Design review of a nanobody against a Bifidobacterium choloepi nucleotidyltransferase domain

The target is a nucleotidyltransferase domain-containing protein from Bifidobacterium choloepi, possibly just one domain of it. The site spans helices, strand residues and loops, and mixes charged with aromatic side chains. All structures and outcomes here come from computed predictions rather than measurements.

Target sequence: MPPTAALPAIRNIVAASKPLARQHGVTALYLFGSMAKGTATETSDVDLIYEMDDSRDWRETEAFRADLRAVLHREIDLVRKSYLEIPKTDPYERELQDLFIRSVAKGPLIRILPDDGDAR

Starting nanobody: QVQLQESGGGLVQAGGSLRLSCTTSGLTSSIKVLSWFRQAPGEEREFVGAINLRSGRTDYADSVKGRFTISRDNAKNTFYLQMNSLKTEDTAVYYCAASRSGSIYDPSEADYWGQGTQVTVSS

Computed backbone of the complex, before any changes:
Amino acid sequence: MPPTAALPAIRNIVAASKPLARQHGVTALYLFGSMAKGTATETSDVDLIYEMDDSRDWRETEAFRADLRAVLHREIDLVRKSYLEIPKTDPYERELQDLFIRSVAKGPLIRILPDDGDAR
Amino acid sequence: QVQLQESGGGLVQAGGSLRLSCTTSGLTSSIKVLSWFRQAPGEEREFVGAINLRSGRTDYADSVKGRFTISRDNAKNTFYLQMNSLKTEDTAVYYCAASRSGSIYDPSEADYWGQGTQVTVSS
Repeated sequence: MPPTAALPAIRNIVAASKPLARQHGVTALYLFGSMAKGTATETSDVDLIYEMDDSRDWRETEAFRADLRAVLHREIDLVRKSYLEIPKTDPYERELQDLFIRSVAKGPLIRILPDDGDAR
Repeated sequence: QVQLQESGGGLVQAGGSLRLSCTTSGLTSSIKVLSWFRQAPGEEREFVGAINLRSGRTDYADSVKGRFTISRDNAKNTFYLQMNSLKTEDTAVYYCAASRSGSIYDPSEADYWGQGTQVTVSS
């Protein structure tokens, strides 16, 4: 569990991001990083892993980021879920990818979407 | 006073390789992303690839995936774009850019730009 002081910030991120994510065709969304750990400062980014409907391209990702930034008043780091799932072929990129995956795995991962009501 | 300078452009035959460099100075912790864009005559600048400076995470345009690789040499304050299996459609001016936002795809979100380096791929 993150520290008690972090729960209101996490709840705010979850509440704000969920309807925006649905509006942009986001099918999976997870909070990680300092916000999820409860170690965020006033200048910390909001770190999110996302999956988007295959019919959308990068323009939708940037529109989603812009909406999140406007509502949360923080910089938004969006990571495609496929980055964690599809191994890079270049050895340098694979090393960085592996380090990132291990870092995410060691911390909390708060699922925003799908929620328990999105069984369809 | 973030400064970016591209180098390494030139003429290369299709199927060949070229490595571009982006030498940086004055990067602060507020800079989140280093990106490569390219622009052919009469076209808009298009996203080529980017590296997240905190995590090292990379992303690439579909048209260059598997052929282009971004890497970094912290000792030289330099980022590289390794371009393999070049095609005539890769002909463009290549730019490196730095952004304080996490946006990687949108050139209007870039805060700092280099001067560009010409890459010409002949058949």

Numbering runs sequentially along each chain, with no antibody scheme applied. At the start, nanobody residues Lys32, Arg54 and Arg57 form salt bridges with an acidic patch made of target Asp45, Asp47 and Asp77. CDR2 and the adjacent framework lie against target Tyr83, Lys88, Tyr92, Glu93 and Phe100, while CDR3 meets target Trp58, Glu62, Arg65 and Arg69. Each mutant is made from the best nanobody so far, the incumbent.

Ser101Tyr replaces a CDR3 serine that grazes target Arg69 and Glu75. It is predicted to weaken binding greatly. No reliable pose emerges, so crowding by the ring is only a guess.

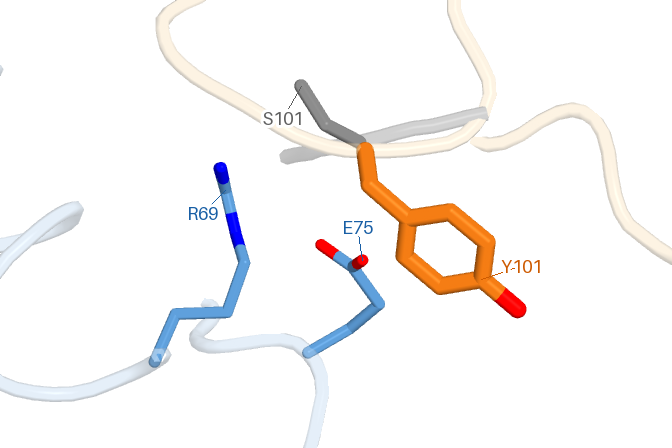
Ser101Tyr is laid onto the incumbent's pose near target Arg69 and Glu75, with the old side chain gray, the new one orange and target residues blue. These views use one predicted model apiece and draw its polar contacts as dashes; the text counts only contacts that most of the models share.

Arg54Asn, Gly56Tyr and Thr58Trp come together in CDR2. Arg54 pairs with the target's acidic patch, Gly56 brushes target Leu96, and Thr58 hydrogen-bonds to target Lys88 and Glu93. The mutant comes out far behind in the prediction and cannot be placed with confidence. Lost charge pairing or added bulk could be responsible.

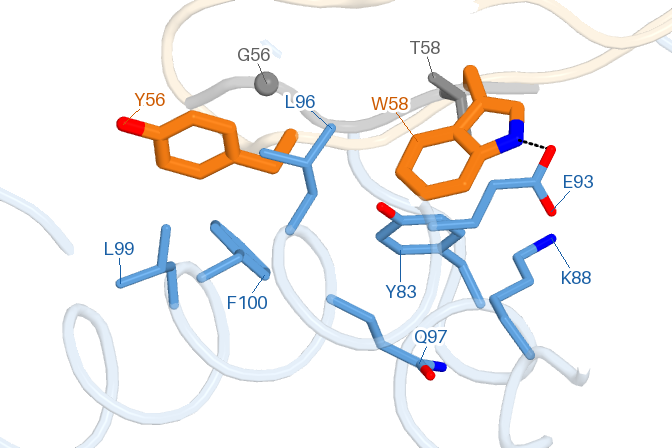
Thr58Trp and Gly56Tyr are shown with target Tyr83, Lys88, Glu93 and Leu96.

Ile104Gly removes a CDR3 side chain that has only marginal contact with target Glu62. The substitution is predicted to be strongly deleterious, leaving no dependable pose. That contact hardly explains the result; the isoleucine may instead support a loop shape that glycine loosens.

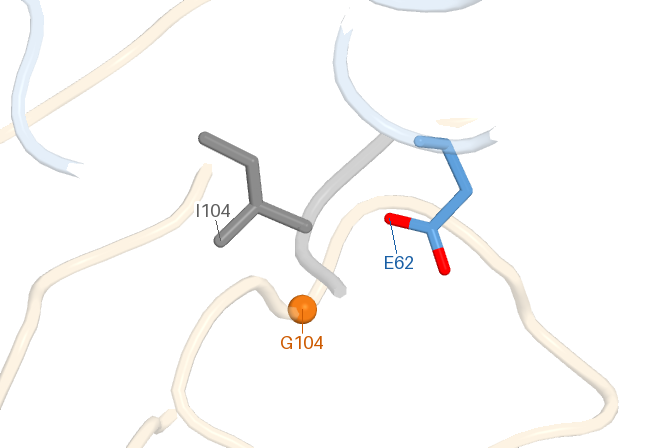
Ile104Gly is shown beside target Glu62.

Ser103Lys puts a positive charge where serine hydrogen-bonds to target Glu62. Predicted binding weakens sharply, and the placement becomes uncertain. Although lysine complements glutamate, it may be too long here or be repelled by target Arg65 and Arg69.

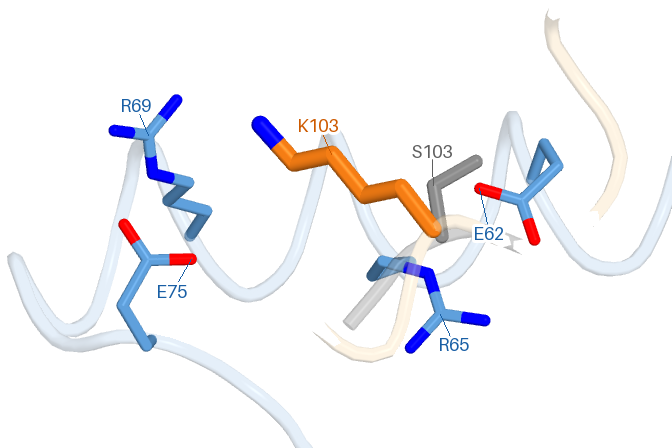
Ser103Lys appears with target Glu62, Arg65, Arg69 and Glu75.

Ser101Leu offers an aliphatic side chain at the serine that skims target Arg69 and Glu75. It is predicted to be very harmful, with no convincing complex. Taken with the tyrosine result, this suggests that large, mostly nonpolar groups suit this charged spot poorly.

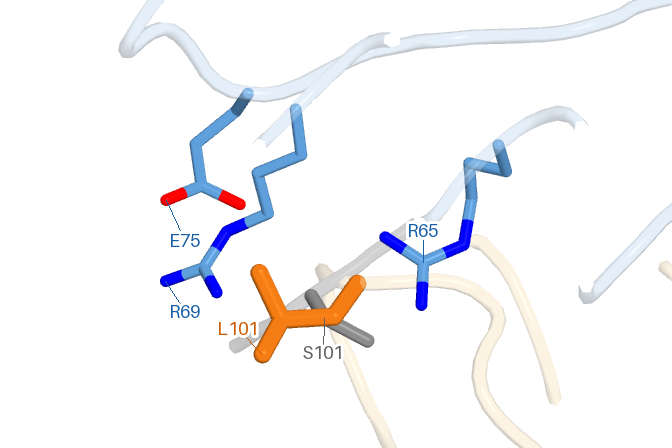
Ser101Leu is shown among target Arg65, Arg69 and Glu75.

Tyr105Ile changes the CDR3 ring that rests against target Trp58, Thr61 and Glu62. This mutant falls far behind in the prediction and has no trustworthy pose. A shorter, branched side chain probably cannot replace the ring's broad contact with the tryptophan.

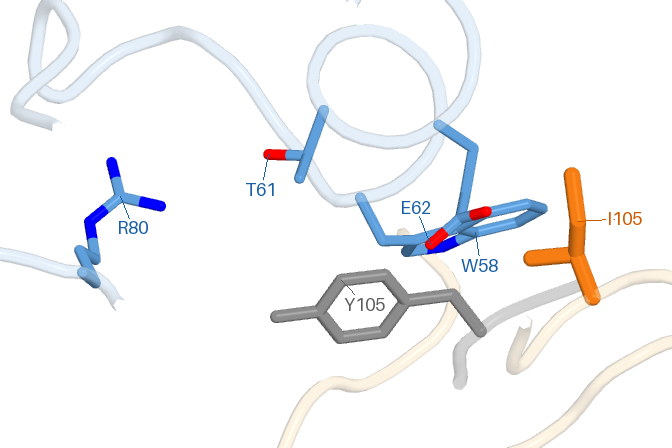
Tyr105Ile appears with target Trp58, Thr61 and Glu62.

Lys32Arg alters the CDR1 residue that forms a salt bridge with target Asp45. It is predicted to be beneficial and becomes the incumbent. Arg32 keeps the bridge and also lies against target Asp45 and Glu75, so its broad guanidinium group may cover this acidic surface better. Elsewhere, nanobody Ser101 gains a hydrogen bond to target Arg69, while Thr58 loses one to target Lys88 and Tyr105 leaves target Thr61.

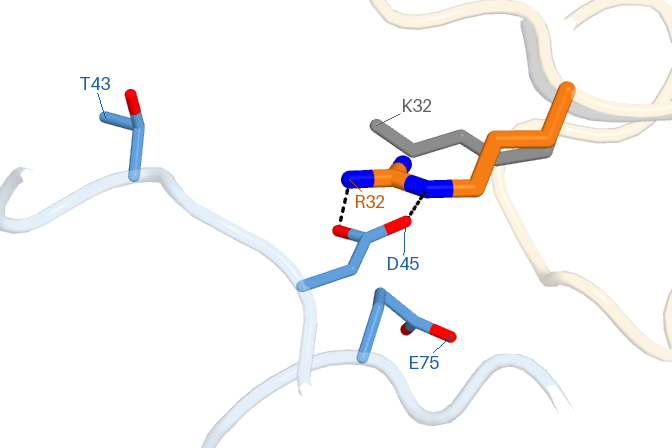
Lys32Arg is shown with target Thr43, Asp45 and Glu75.

The next mutant combines Arg32Lys, Ser55Thr and Gly56Phe. Arg32 engages target Asp45 and Glu75, Ser55 rests on target Phe100, and Gly56 grazes target Tyr83 and Leu96. The combination is predicted to weaken binding. Lys32 keeps its bridge but loses target Glu75, Thr55 stays on target Phe100, and Phe56 meets target Leu96. Undoing the previous gain may be explanation enough.

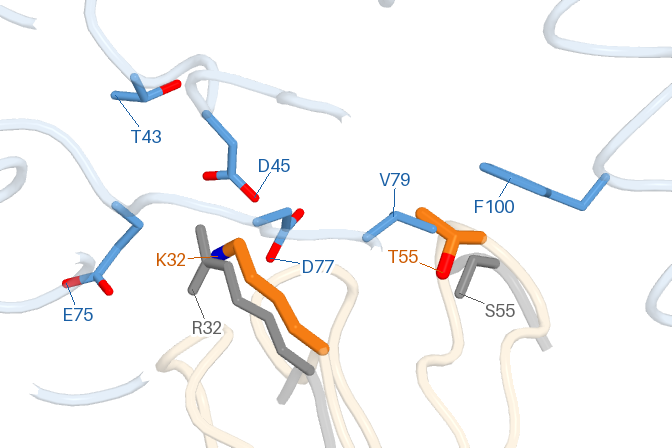
Arg32Lys and Ser55Thr appear with target Asp45, Glu75, Asp77 and Phe100.

Arg32His, Arg54Tyr and Ser103His replace the arginines paired with target Asp45 and the serine bonded to target Glu62. Together they are predicted to be highly deleterious, and no reliable pose results. Removing positive charge from an acidic site is a plausible cause, though the substitutions cannot be separated.

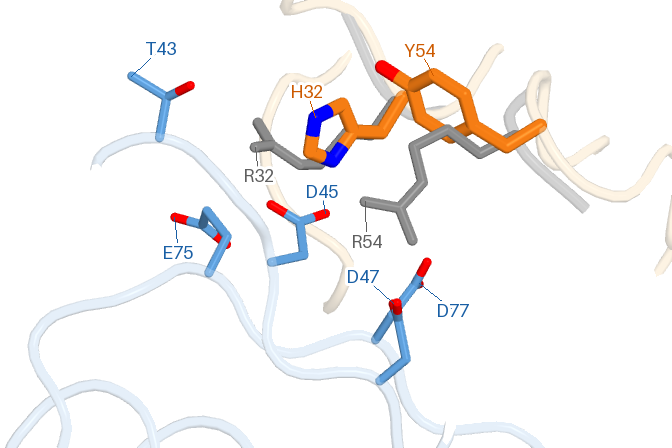
Arg32His and Arg54Tyr are laid onto the incumbent's pose near target Asp45, Asp47, Glu75 and Asp77.

Ser55Thr and Thr58Glu change the serine against target Phe100 and the threonine that hydrogen-bonds to target Glu93 and, through its backbone, target Lys88. The prediction puts this pair far behind, without a settled placement. Repulsion between the new glutamate and target Glu93 seems likely, but Thr55 may contribute.

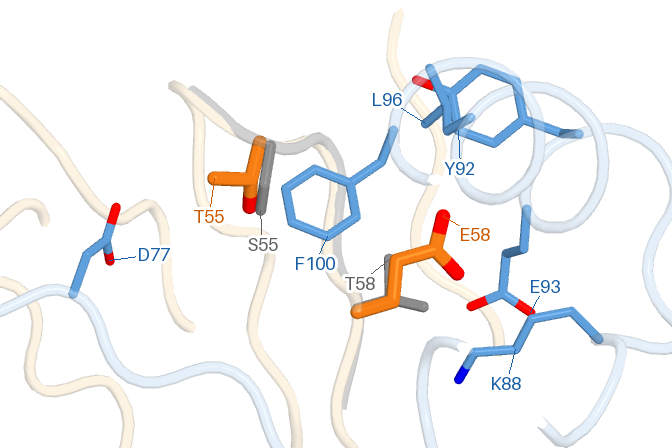
Ser55Thr and Thr58Glu are laid onto the incumbent's pose near target Lys88, Glu93 and Phe100.

Thr58Pro changes the same threonine, while Gly102Thr changes a CDR3 glycine whose backbone bonds to target Arg65. This mutant is predicted to strengthen binding, and both substitutions are carried forward. Thr102 hydrogen-bonds to target Glu75 and the backbone of target Ile76, and touches target Asp77. Pro58 sits against target Lys88 and Glu93 without the threonine's hydrogen bonds. Nanobody Ser55 gains a backbone bond to target Tyr83, Ser101 loses its bond to target Arg69, and Arg57 now lies near the like-charged target Arg80. The new bonds at Thr102 could explain the gain, but neither substitution is tested alone.

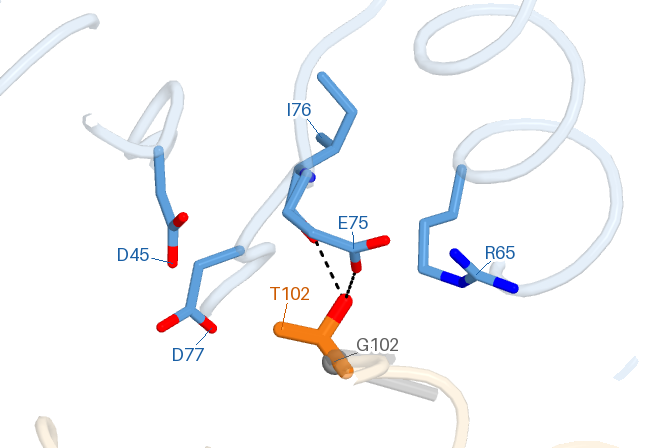
Gly102Thr is shown with target Arg65, Glu75, Ile76 and Asp77.

Ser55Gly, Arg57Pro and Ser103Tyr follow. Ser55 contacts target Tyr83 and Phe100, Arg57 leans on target Tyr83, and Ser103 bonds to target Glu62. The set is predicted to be very harmful and yields no credible pose. Glycine and proline may distort CDR2, or tyrosine, like lysine before it, may be too large at position 103.

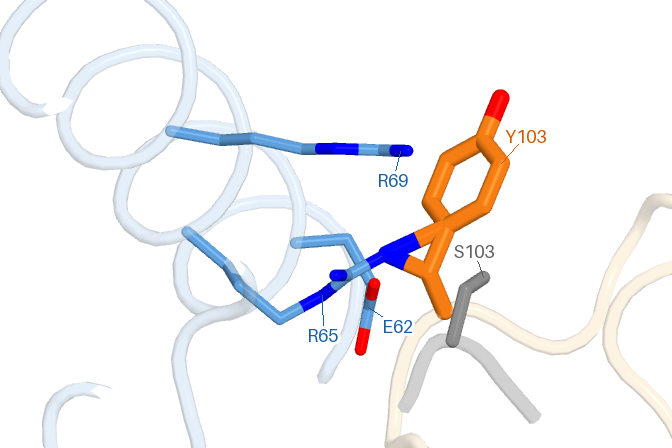
Ser103Tyr appears with target Glu62, Arg65 and Arg69.

Another mutant carries Ile51Val, Gly56Arg and Tyr105Gly. Ile51 lightly touches target Tyr92 and Leu96, Gly56 skims target Tyr83 and Leu96, and Tyr105 lies against target Trp58 and Glu62. Binding is predicted to weaken greatly. Val51 has no consistent contact, Arg56 reaches target Leu96, and Gly105 scarcely meets target Trp58. Nanobody Arg32, Ser55 and Pro58 also lose contacts, although Arg57 gains target Val79. The missing ring is a likely contributor, given Tyr105Ile.

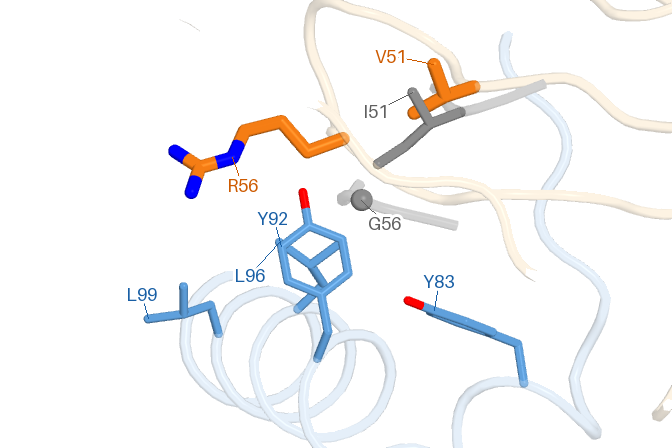
Gly56Arg and Ile51Val are shown with target Tyr83, Tyr92 and Leu96.

Ile51Leu and Arg57Phe replace the isoleucine bordering target Tyr92 and Leu96 and the arginine beside target Arg80 and Tyr83. The pair comes out far behind in the prediction. Leu51 makes no stable contact, yet Phe57 nestles among target Val79, Tyr83, Leu84, Lys88, Gln97 and Phe100. Nanobody Ser55 loses its backbone bond to target Tyr83, while Thr102 gains one to target Arg65. These contacts do not readily explain so large a drop.

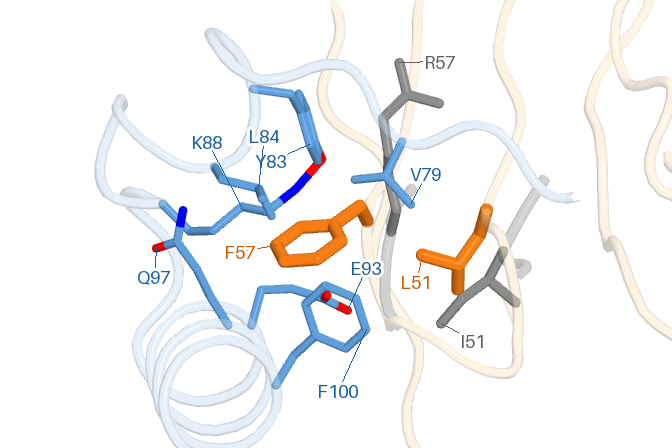
Arg57Phe and Ile51Leu appear with target Val79, Tyr83, Leu84, Lys88, Gln97 and Phe100.

Ile51Leu and Arg57Phe are then combined with Pro58Thr, which replaces the proline resting on target Lys88 and Glu93. This combination is predicted to be helpful and becomes the incumbent. Thr58 recovers its hydrogen bonds to those target residues, and Leu51 remains peripheral. Phe57 lies against target Tyr83, which now bonds to the backbones of nanobody Ser55, Gly56 and Phe57. Only position 58 differs from the previous mutant, so threonine makes the difference in this background, perhaps by permitting a loop shape that proline prevents. The separate worth of Leu51 and Phe57 is unknown.

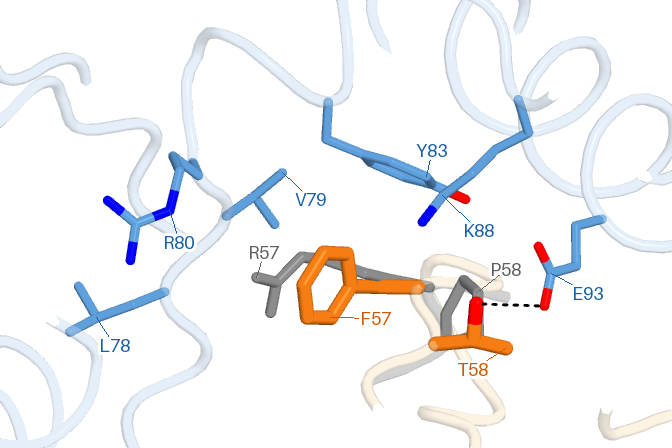
Pro58Thr and Arg57Phe are shown with target Arg80, Tyr83, Lys88 and Glu93.

Ser55Met and Ile104Tyr enlarge the serine at target Tyr83 and Phe100 and the isoleucine grazing target Glu62. The mutant is predicted to be roughly neutral, so the incumbent stays. Met55 contacts target Phe32, Asp77 and Phe100, while Tyr104 only brushes target Glu62 and Leu78. These and other gains, including a salt bridge from nanobody Asp59 to target Arg80, may be offset by lost backbone bonds at nanobody positions 56 to 58.

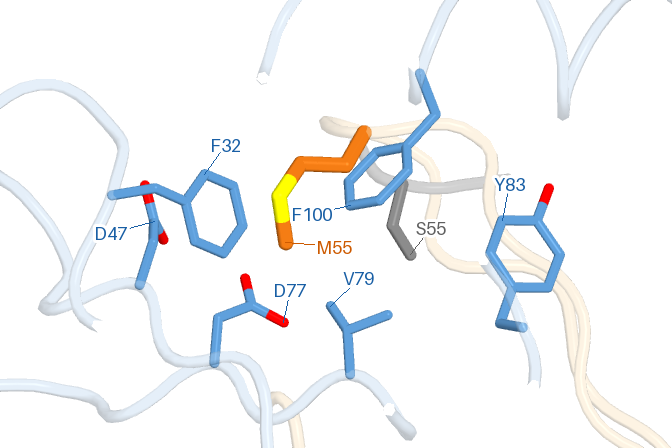
Ser55Met appears with target Phe32, Asp77, Tyr83 and Phe100.

The best design carries Lys32Arg, Ile51Leu, Arg57Phe and Gly102Thr. It comes out far ahead of the start in the prediction, with a confidently modelled interface.

Final nanobody: QVQLQESGGGLVQAGGSLRLSCTTSGLTSSIRVLSWFRQAPGEEREFVGALNLRSGFTDYADSVKGRFTISRDNAKNTFYLQMNSLKTEDTAVYYCAASRSTSIYDPSEADYWGQGTQVTVSS

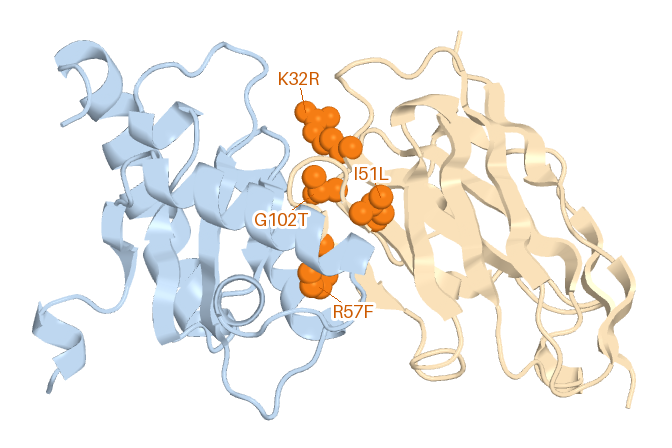
The whole final complex shows the target in pale blue and the nanobody in pale orange, with side chains that differ from the start as orange spheres.

The predictions favor a binder that meets target Asp45 with positive charge, through arginine at nanobody positions 32 and 54. In CDR2 they favor a backbone able to hydrogen-bond to target Tyr83, with Phe57 accompanied by Thr58, which joins framework Tyr60 in bonding to target Glu93. In CDR3 the preferred design has threonine at 102 against target Glu75 to Asp77, small polar serines at 101 and 103, a substantial side chain at 104, and tyrosine at 105 against target Trp58. Nanobody Glu109 pairs with target Arg69 but is never varied.

The predictions argue most directly against bulk at 101, lysine at 103, glycine at 104, loss of the ring at 105, and Pro58 alongside Leu51 and Phe57. Glutamate or tryptophan at 58, replacement of Gly56 and removal of the charge at 54 also look unfavorable, although each is seen only with other substitutions.